# Antibody changes at the surface of a YCII-related protein

The target was a YCII-related domain-containing protein from Actinomycetota, represented by a sequence that may be a single domain of it. The binder was an antibody Fv, with residues numbered sequentially along each of its heavy and light chains. All structures and outcomes here were computed, and no affinity was measured.

Target sequence: MRWSVGFVAEGDPATDAVVTMDEVVELADAVAPLNGIATGGNSTRYGAQIVVEAETREEAIARGRAQFDAAVVKAGLPGYPVVREEAISEFEDMMGEP

Starting design: VH: EVKLVESGGGLVQPGGSLKLSCAASGITFSKFHMSWVRQTPEKRLEWVAYINDDGSEKYYPDTVKGRFTISRDNAKNSLYLQMSSLRSEDTAMYYCARLRQFFDFYFFMDVWGAGTTVTVSS VL: DIQMTQSPSSLSASLGGKVTITCKASQDIVAGLAWYQHKPGKGPRLLIQYVKKLRPDIPSRFTGSGSGRDYSFSISNLEPEDIAIYYCLQGSLPLTFGGGTQLEIK

The predicted pose of the binder on its target:
């Protein structure tokens, strides 16, 4: 079963470096093979949505988190804490109902 | 079939109040984030309010903040927009619109009603 | 706030032809760009999200592209049902639409 999974990472705006738009573009490039998109920049915040294969929501989040963390490293982004995570099945996303 | 039906539009004087309703059917309404968008007589689209699935988060642009209040009653599959201190520039067709039930980075509205007209005139 | 400048405000084209509409953002956008179609008596219809991703039931003759601040929307093989007003939307709060483009088919 296919899932869309989303993660947002956020640094402390008072002390951590601002993530540039160019850095978010690097994250977008890193998640593109995962059918992903990226967001954030001009702030201490960045995020991605990616597509994973999994049997359950919990498995989708775990697999997606591993791929997100790898994409963050590949993009050269600072490893800020993940403050938000969520998954939706292809059925839920397409149909709008379980 | 997913269906959103707005009602409660009408003619109102400047400074007046009006409450719009939106009835949802064909979905589990409580799982979806919702928004109000208006189309002015000049055919511009303007976002006016957002509410998340359980009603704990609400956002407004500065043009209506303090004057408009979005709310929902999930037991009645209904979305509301309470408008007060109405001005002539609030004259528009008002649409209720649905967003994804998934946490998304972007606020794209995938299902819209046919709208209800509000005219603010003396 | 991000302002969207959409052009042209109106255009006229022949059946079977191709048109292109542009939106320019006041700030860089990554993926938060959508295109809507609006016909009288109906609500707007989401055609494209995330710059270039078509919604399921939208024909491939609709396309989106762009990056940074410059975004384009095209319709090829124009059909009579394509007469509408088209809008771009940048999808970060506060949400802002382009000014709209009225398409006529002659």
């Amino acid at each position: 079963m296919r899932w869309s999974v989303g993660f947002v990472a956020e640094g402390d705006p008072a002390t951590d470096a601002v993530v540039t738009m160019d850095e978010v573009v690097e994250l977008a490039d890193a998640v593109a093979p995962l059918n992903g998109i990226a967001t954030g920049g001009n702030s201490t915040r960045y995020g991605a949505q990616i597509v994973v294969e999994a049997e359950t929501r919990e498995e989708a989040i775990a697999r997606g988190r591993a791929q997100f963390d790898a994409a963050v490293v590949k993009a050269g982004l600072p490893g800020y804490p993940v403050v938000r995570e969520e998954a939706i099945s292809e059925f839920e996303d397409m149909m709008g109902e379980p | 079939e997913v269906k959103l039906v707005e009602s409660g539009g009408g003619l109102v004087q400047p400074g007046g109040s009006l409450k719009l309703s939106c009835a949802a059917s064909g979905i589990t309404f409580s799982k979806f984030h919702m928004s109000w968008v208006r189309q002015t007589p000049e055919k511009r689209l303007e976002w006016v309010a957002y509410i998340n699935d359980d009603g704990s988060e609400k956002y407004y642009p500065d043009t209506v903040k303090g004057r408009f209040t979005i709310s929902r009653d999930n037991a009645k599959n209904s979305l509301y927009l309470q408008m007060s201190s109405l001005r002539s520039e609030d004259t528009a067709m008002y649409y209720c619109a649905r967003l994804r039930q998934f946490f998304d980075f972007y606020f794209f509205m995938d299902v819209w009603g046919a709208g209800t007209t509000v005219t603010v005139s003396s | 706030d991000i302002q969207m400048t959409q052009s042209p405000s109106s255009l006229s084209a022949s059946l079977g032809g191709k048109v292109t509409i542009t939106c320019k953002a006041s700030q860089d956008i990554v993926a938060g760009l959508a295109w809507y179609q609006h016909k009288p008596g109906k609500g707007p219809r989401l055609l494209i999200q995330y710059v270039k991703k078509l919604r399921p039931d939208i024909p491939s003759r609709f396309t989106g592209s762009g990056s940074g601040r410059d975004y384009s929307f095209s319709i090829s093989n124009l059909e009579p049902e394509d007469i509408a007003i088209y809008y771009c939307l940048q999808g970060s709060l506060p949400l802002t639409f382009g000014g709209g483009t009225q398409l006529e088919i002659k």

The site lay across the target's β-strands, including Val8, Ile37, Thr39, Gln49, Arg84 and Glu86. It was bordered by helical residues, among them Met21, Val24, Asp93 and Met94, and by the tail from Gly96 to Pro98. Heavy CDR-H3 lay over the strands, heavy CDR-H1 faced the tail, and light CDR-L1 met Met21 and Val24.

Each variant was built on and compared with the best design so far, called the reference, which was initially the starting design.

## Heavy Lys31→Arg and Phe107→Tyr

With the reference as the baseline, heavy Lys31→Arg and Phe107→Tyr kept predicted affinity about level. In CDR-H1, arginine rested against the target's Pro98, which lysine had only grazed. Neither aromatic residue at 107, in CDR-H3, made lasting contact. Heavy Phe105 also reached the target's Ile37, but these additions brought no evident benefit, and neither change was kept.

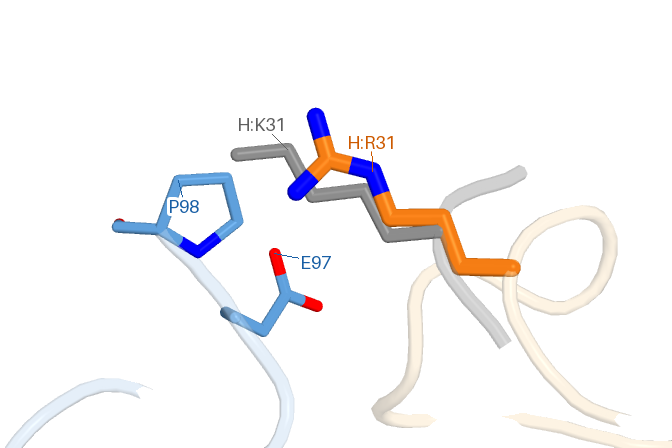
Heavy Lys31→Arg is shown near Glu97 and Pro98, with the old side chain gray, the new one orange and target residues blue. Each close-up shows one of several predicted models, with close polar atoms joined by dashes; the text follows the consensus of the predictions, so the two can differ.

## Heavy Tyr106→Lys

Where heavy Tyr106→Lys was made, predicted affinity fell sharply. This CDR-H3 tyrosine had lain against the target's Ile37 and Thr39, hydrogen bonding to Thr39 and the Ala38 backbone. With lysine, the complex could not be modelled reliably. A flexible, charged chain probably could not replace a ring that offered both a flat surface and a positioned hydroxyl. Tyrosine stayed.

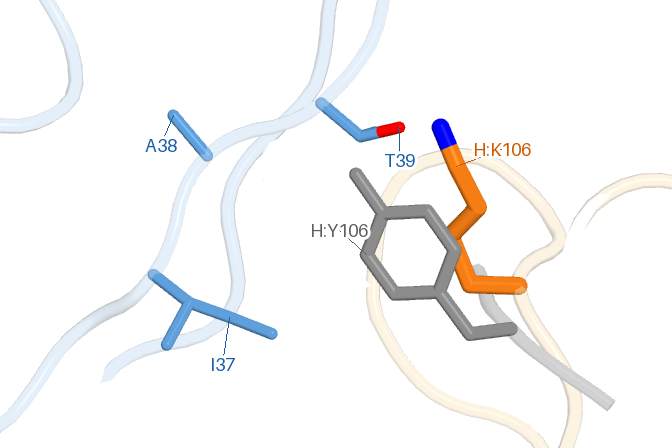
Heavy Tyr106→Lys is overlaid on the reference pose beside the target's Ile37, Ala38 and Thr39.

## Heavy Phe102→Gly

Introducing heavy Phe102→Gly decreased predicted affinity. The phenylalanine, in CDR-H3, had covered the target's Val5, Gln49, Glu86, Ala87 and Ile88, whereas glycine merely brushed Glu86 and Ile88. Removing the ring presumably buried less of the strand surface and may have loosened the loop. The change was discarded.

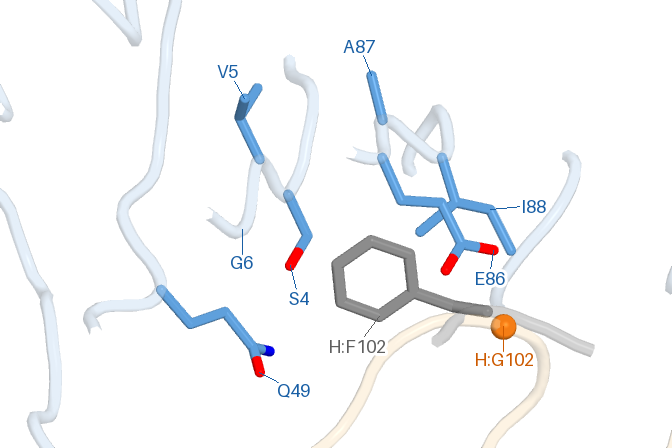
Heavy Phe102→Gly is shown with target residues including Val5, Gln49, Glu86 and Ile88.

## Heavy Lys31→Arg and light Val30→Leu

Relative to the reference, heavy Lys31→Arg with light Val30→Leu held predicted affinity near baseline. Arginine again met the target's Pro98. In CDR-L1, valine had touched the target's Met21 and Val24, while leucine retained only Met21. Light Tyr50 gained a hydrogen bond to the target's Gln49, but heavy Tyr106 lost its hold on Thr39. Gains and losses may have cancelled, and the reference stood.

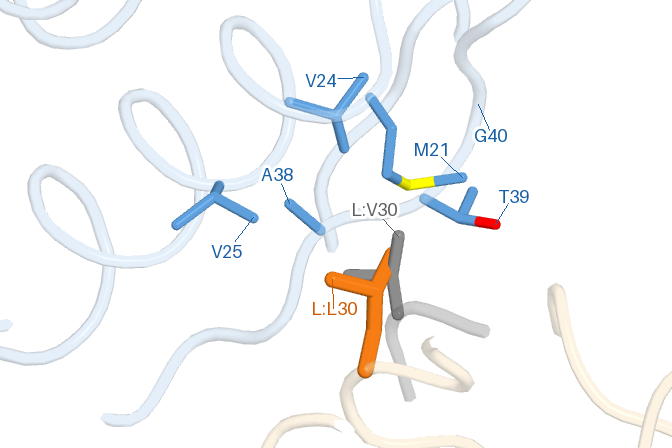
Light Val30→Leu is shown near the target's Met21, Val24, Val25 and Thr39.

## Heavy Phe103→Arg and light Val30→Met

When heavy Phe103→Arg and light Val30→Met were made together, modelled affinity dropped steeply. Phe103, in CDR-H3, had leaned on the target's Arg84 and Glu86, with a backbone hydrogen bond to Glu86, and Val30 had met Met21 and Val24. No dependable arrangement emerged for the variant. A positive charge beside Arg84 may have been unfavorable, although the two changes could not be separated. Both were dropped.

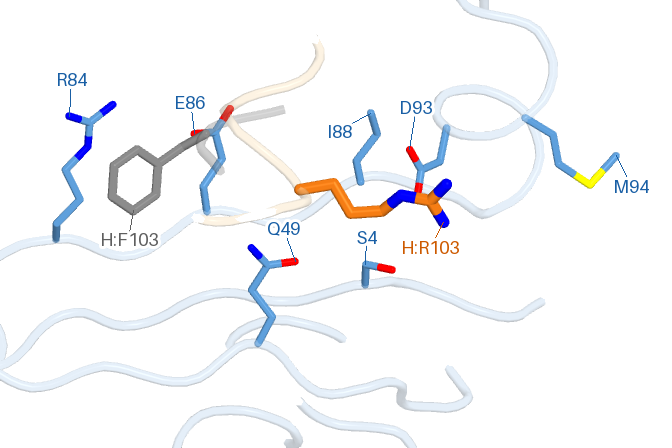
Heavy Phe103→Arg is overlaid on the reference pose near target residues including Gln49, Arg84 and Glu86.

## Heavy Phe103→Gln

Introducing heavy Phe103→Gln alone greatly decreased predicted affinity, and the binder's placement became uncertain. Glutamine could in principle have kept the backbone hydrogen bond to the target's Glu86, so the loss pointed to the ring. Even charged residues such as the target's Arg84 and Glu86 have hydrocarbon segments against which a phenyl group can lie. Phenylalanine was retained.

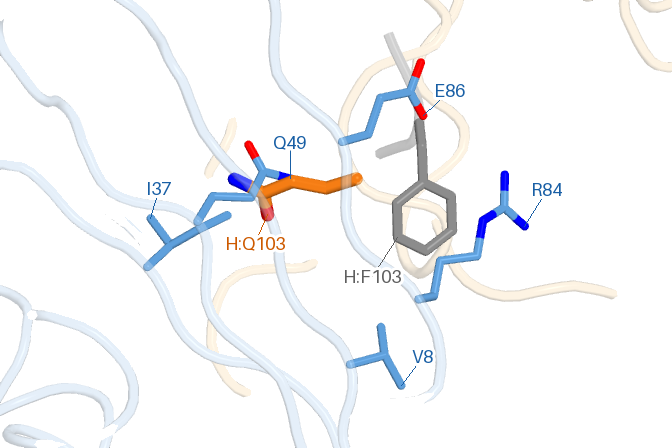
Heavy Phe103→Gln is overlaid on the reference pose near the target's Val8, Gln49, Arg84 and Glu86.

## Heavy Phe103→Met and light Val30→Lys

Against the reference, heavy Phe103→Met with light Val30→Lys lowered predicted affinity severely, leaving no trustworthy model of the contacts. Methionine was hydrophobic but lacked the rigid face that had met the target's Arg84 and Glu86. Lysine brought a charge toward the nonpolar Met21 and Val24. Either could have been responsible, and neither was kept.

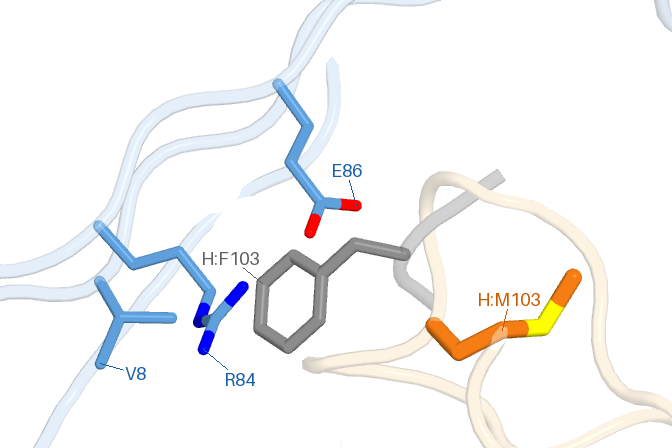
Heavy Phe103→Met is shown with the target's Val8, Arg84 and Glu86.

## Heavy Thr28→Ser, light Ala31→Thr and light Tyr50→Pro

Where heavy Thr28→Ser joined light Ala31→Thr and Tyr50→Pro, predicted affinity declined greatly. Serine, in CDR-H1, lost a faint contact with the target's Glu97, while light residue 31 still skimmed Ile37 and Ala38. Proline removed the CDR-L2 ring that had rested on Ile37.

The binder shifted, and heavy Tyr106 lost its hydrogen bond to the target's Ala38, although heavy Asp104 gained a salt bridge with Arg45. Proline, which also constrains the backbone, was a plausible but unisolated cause. The reference remained.

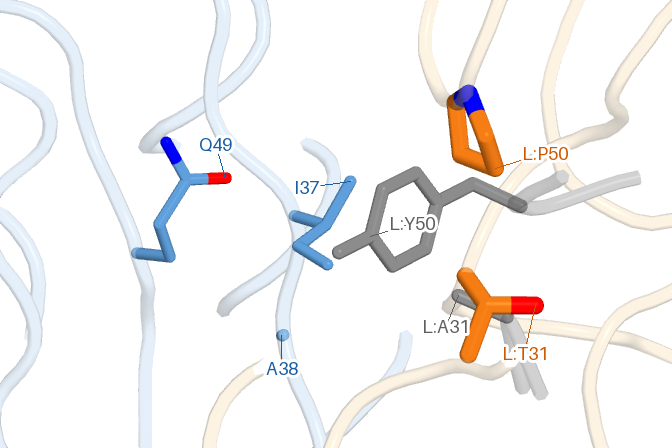
Light Ala31→Thr and Tyr50→Pro are shown with the target's Ile37, Ala38 and Gln49.

## Heavy Arg100→His, heavy Phe102→Tyr and light Asp28→Trp

Introducing heavy Arg100→His and Phe102→Tyr with light Asp28→Trp strongly decreased computed affinity. Arg100, in CDR-H3, had formed a salt bridge with the target's Asp93 and a hydrogen bond to Gln49, which a shorter, mostly neutral histidine would struggle to reproduce. Tyrosine added a hydroxyl over the strands, and tryptophan added bulk where Asp28 had met the target's Met21. Without a reliable structure, these effects remained conjectural. All were discarded.

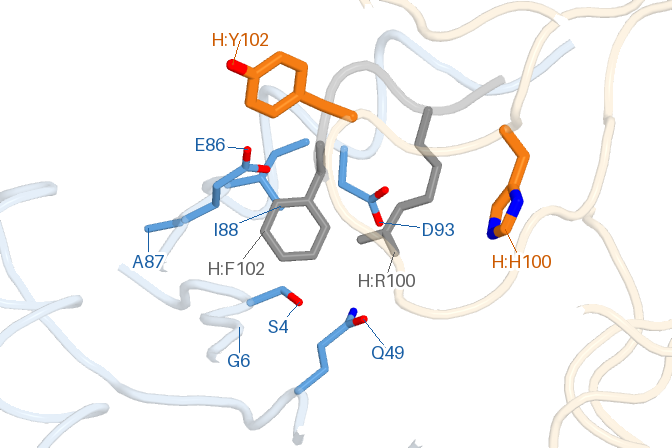
Heavy Phe102→Tyr and Arg100→His are shown with target residues including Gln49, Glu86, Ile88 and Asp93.

## Heavy Arg100→Lys and Phe105→His

With the reference as the baseline, heavy Arg100→Lys and Phe105→His lowered predicted affinity substantially, and no clear binding geometry was found. Lysine kept the charge that had paired with the target's Asp93, but lacked arginine's broad hydrogen-bonding group. Histidine put a smaller, polar ring where Phe105 had covered the target's Val8, Thr39, Gly47, Ala48 and Gln49. At least one of these seemingly modest changes was costly, and both were set aside.

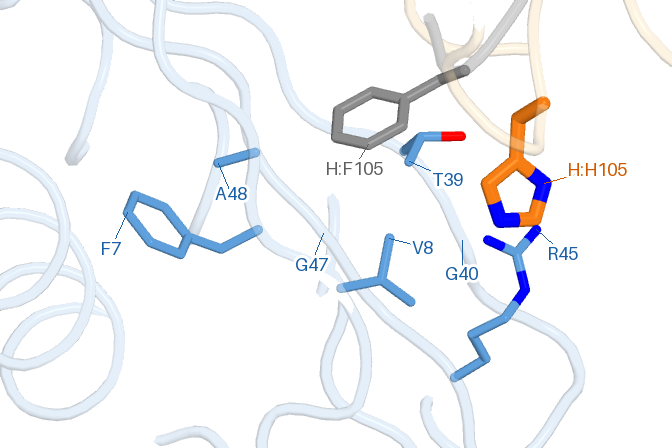
Heavy Phe105→His is overlaid on the reference pose near the target's Val8, Thr39, Gly47 and Ala48.

## Heavy Phe32→Ser

Where heavy Phe32→Ser was made, expected affinity slipped. The CDR-H1 ring had rested on the target's Gly96, and serine made no persistent contact. Because glycine leaves its backbone exposed, a large flat side chain probably suited this part of the tail. Phenylalanine stayed.

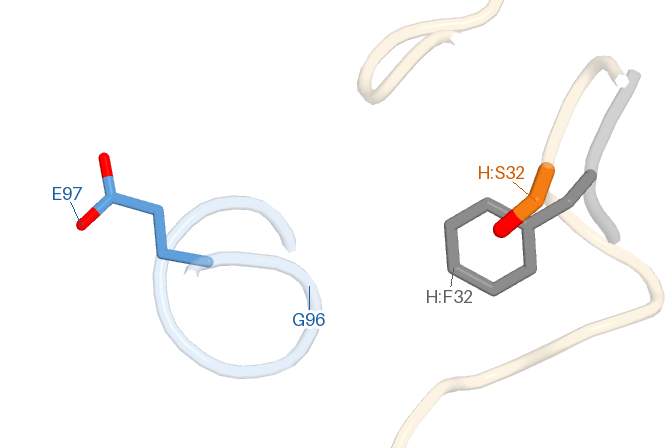
Heavy Phe32→Ser is shown beside the target's Gly96 and Glu97.

## Heavy Thr28→Asp and Phe103→Tyr

Introducing heavy Thr28→Asp and Phe103→Tyr decreased predicted affinity by a wide margin and left the pose unresolved. Aspartate placed a negative charge where threonine had grazed the target's Glu97, inviting repulsion. Tyrosine preserved the ring that had met Arg84 and Glu86, but its hydroxyl may have lacked room or a partner. The pairing did not show which mattered, and the reference was unchanged.

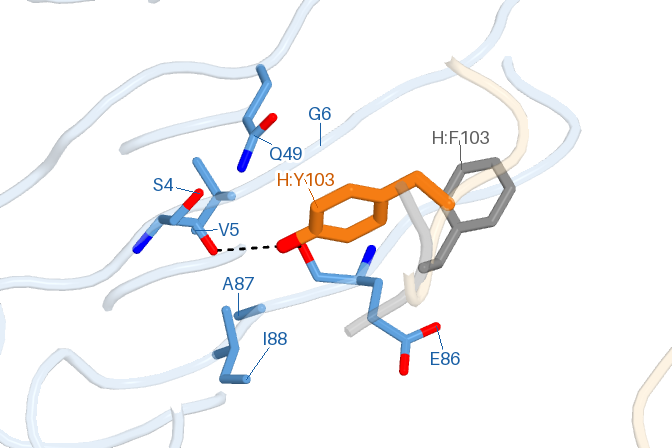
Heavy Phe103→Tyr is shown with target residues including Gly6, Gln49, Glu86 and Ile88.

## Heavy Lys31→Ser and Phe32→Tyr

Compared with the reference, heavy Lys31→Ser and Phe32→Tyr lowered modelled affinity. Serine lost the marginal contact with the target's Pro98, and the ring at 32 moved from Gly96 to Glu97. Heavy Gln101 left the target's Ile88, while heavy Phe103 reached Gln49 and light Pro56 reached Met94. These exchanges gave no clear explanation, though losing a positive charge near the acidic tail may have contributed. Neither change was kept.

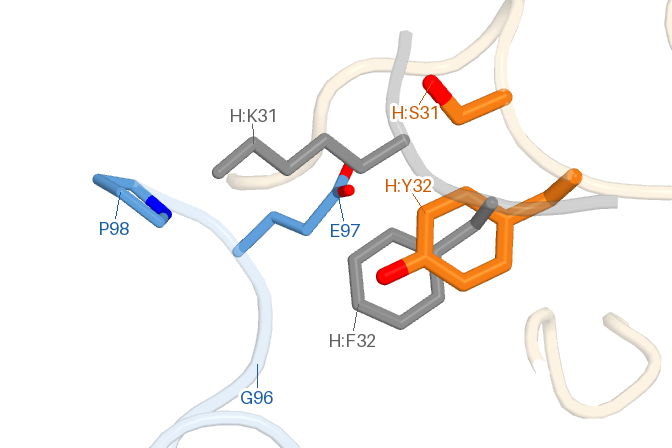
Heavy Phe32→Tyr and Lys31→Ser are shown with the target's Gly96, Glu97 and Pro98.

## Heavy Phe107→Tyr, light Val30→Leu and light Pro56→His

Where heavy Phe107→Tyr was combined with light Val30→Leu and Pro56→His, predicted affinity climbed. Residue 107 still made no stable contact. Leucine kept the target's Met21 and Val24 and extended to Thr39. Histidine, in CDR-L2, lay against the target's Met94, which proline had not steadily engaged in the reference.

The pose moved, creating salt bridges from heavy Asp104 to the target's Arg84 and from light Lys53 to Asp93. Heavy Phe32, Gln101 and Phe102 lost contact with Gly96, Ile88 and Val5, respectively. The tyrosine and leucine had each appeared in neutral variants, making histidine an attractive explanation, but it was never tested alone. All three changes entered the new reference.

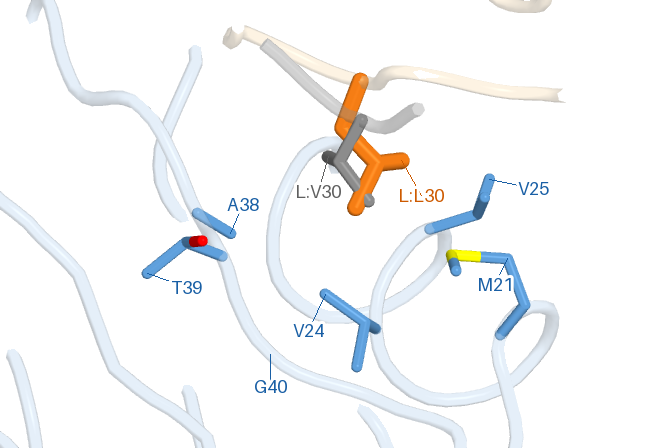
Light Val30→Leu is shown with the target's Met21, Val24, Ala38 and Thr39.

## Heavy Phe103→Asn, heavy Phe105→Trp and light Leu30→Val

Introducing heavy Phe103→Asn and Phe105→Trp with light Leu30→Val markedly decreased predicted affinity. In the new reference, Phe103 covered the target's Gly6, Ala48 and Gln49 and kept its backbone bond to Glu86. Asparagine instead hydrogen bonded to Thr39 and the Phe7 backbone. Tryptophan kept Thr39 but traded Val8 and Gly47 for Gly40 and Arg45, while valine kept Val24 but traded Met21 and Thr39 for Ala38.

The binder shifted, breaking the salt bridge between heavy Arg100 and the target's Asp93. The new hydrogen bonds apparently did not offset the combined disruption, and the variant was discarded.

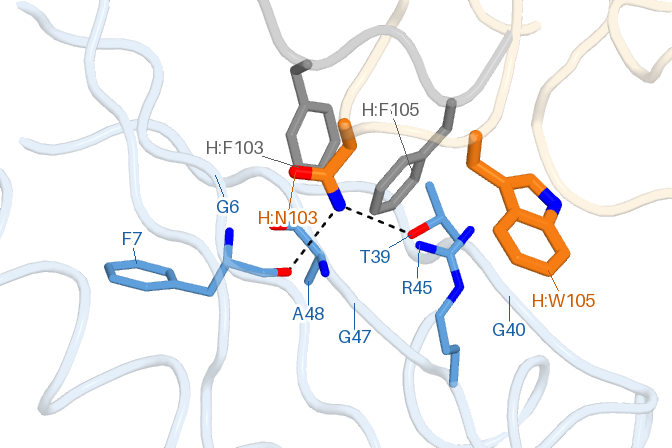
Heavy Phe103→Asn and Phe105→Trp are shown with target residues including Phe7, Thr39, Gly40 and Arg45.

## Heavy Lys31→Arg and Gln101→Gly

Taking the reference as the baseline, heavy Lys31→Arg with Gln101→Gly raised predicted affinity. Arginine met the target's Pro98, as lysine already did in this pose. Glutamine, in CDR-H3, had only brushed Glu86 and Pro98, and glycine still brushed Glu86.

The larger difference was at neighboring heavy Phe102, which left the target's Ser4, Glu86 and Ala87 for Gly6, Thr39 and Gly47. Glycine's backbone freedom may have let the ring reseat. The earlier neutral variants containing arginine fitted this reading without proving it. Both changes were carried forward.

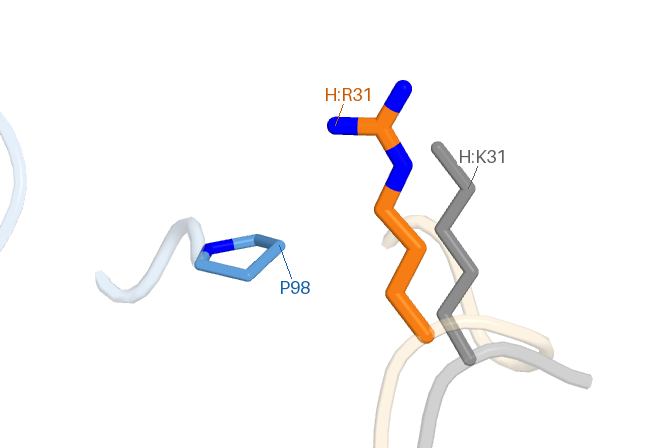
Heavy Lys31→Arg is shown beside the target's Pro98.

## Light Gly91→Ala

Where light Gly91→Ala was made, computed affinity rose. Neither residue at this CDR-L3 position had lasting contact with the target, and heavy Arg98 lost a hydrogen bond to the target's Gly96 backbone, so the contacts did not explain the gain. The added methyl group may have steadied the antibody's own loops. This variant became the reference.

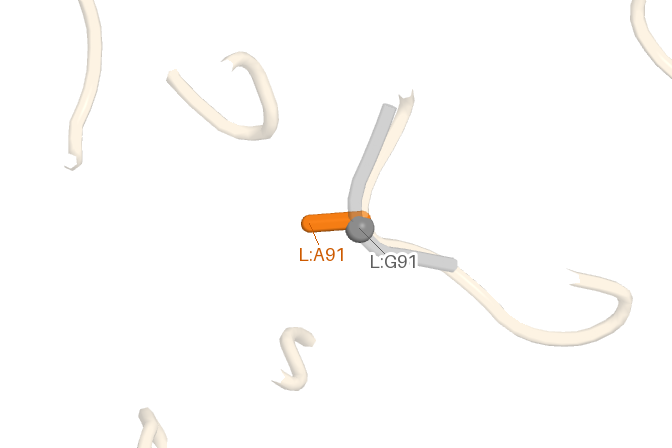
Light Gly91→Ala is shown, with no target residue close enough to be drawn.

## Heavy Phe102→Tyr

Introducing heavy Phe102→Tyr alone greatly decreased predicted affinity. Phenylalanine had covered the target's Gly6, Thr39, Gly47, Ala48 and Gln49. Tyrosine kept its packing against Thr39 and Gln49 and hydrogen bonded to the backbone of Ala48 and Gln49, while heavy Phe103 took over Gly6. Accommodating the hydroxyl probably displaced the ring and imposed a desolvation cost that the new bonds did not repay. Phenylalanine was retained.

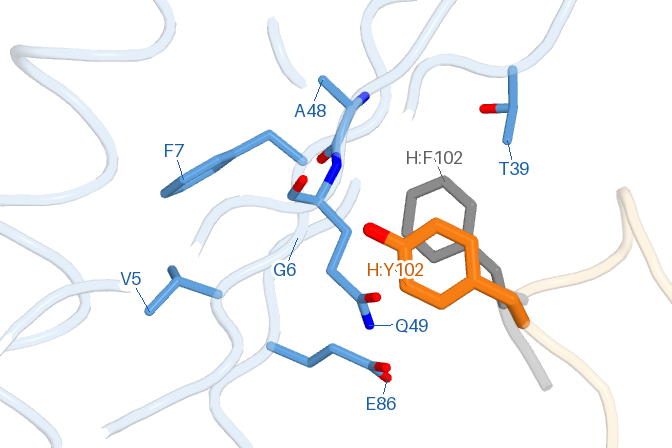
Heavy Phe102→Tyr is shown with target residues including Gly6, Thr39, Ala48 and Gln49.

## The resulting design

The best design carried heavy Lys31→Arg, Gln101→Gly and Phe107→Tyr, with light Val30→Leu, Pro56→His and Gly91→Ala. Its predicted affinity was far above that of the starting design, and its interface was modelled with confidence.

Final sequence: VH: EVKLVESGGGLVQPGGSLKLSCAASGITFSRFHMSWVRQTPEKRLEWVAYINDDGSEKYYPDTVKGRFTISRDNAKNSLYLQMSSLRSEDTAMYYCARLRGFFDFYYFMDVWGAGTTVTVSS VL: DIQMTQSPSSLSASLGGKVTITCKASQDILAGLAWYQHKPGKGPRLLIQYVKKLRHDIPSRFTGSGSGRDYSFSISNLEPEDIAIYYCLQASLPLTFGGGTQLEIK

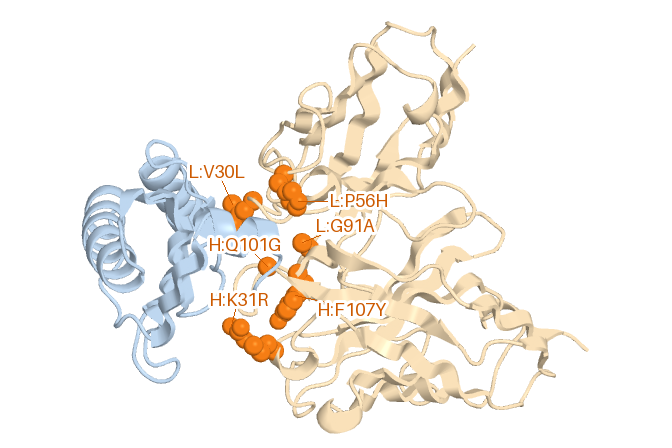
The final complex is shown with the target pale blue, the binder pale orange and side chains that differ from the start as orange spheres.

## What the predictions favored at this target

Above all, the predictions favored aromatic CDR-H3 side chains spread across the strands. In the final model, heavy Phe102 covered the target's Gly6, Thr39 and Gly47 to Gln49, Phe103 met Val8 and Arg84 to Glu86, and Tyr106 both packed against and hydrogen bonded to Thr39. Single changes supported each of these. Heavy Phe105, over Val8, Thr39, Gly40 and Arg45, was altered only in combinations, which all fared much worse.

Complementary charges surrounded this core. Heavy Arg100 and light Lys53 paired with the target's Asp93, heavy Arg31 with Glu97, and heavy Asp104 with Arg45. The preferred design also placed rings at heavy Phe32 against the target's tail, light Tyr50 against Ile37 and light His56 against Met94, with an aliphatic residue at light 30 facing Met21 and Val24. Away from the main contacts, it favored alanine at light 91 and, less certainly, glycine at heavy 101.

The predictions argued against replacing the central rings with small, polar or charged side chains, shrinking heavy Phe32, or adding a hydroxyl at heavy 102. Combined changes also cautioned against proline at light 50 and against replacing heavy Arg100. New hydrogen bonds did not compensate in the variants where aromatic packing was disturbed.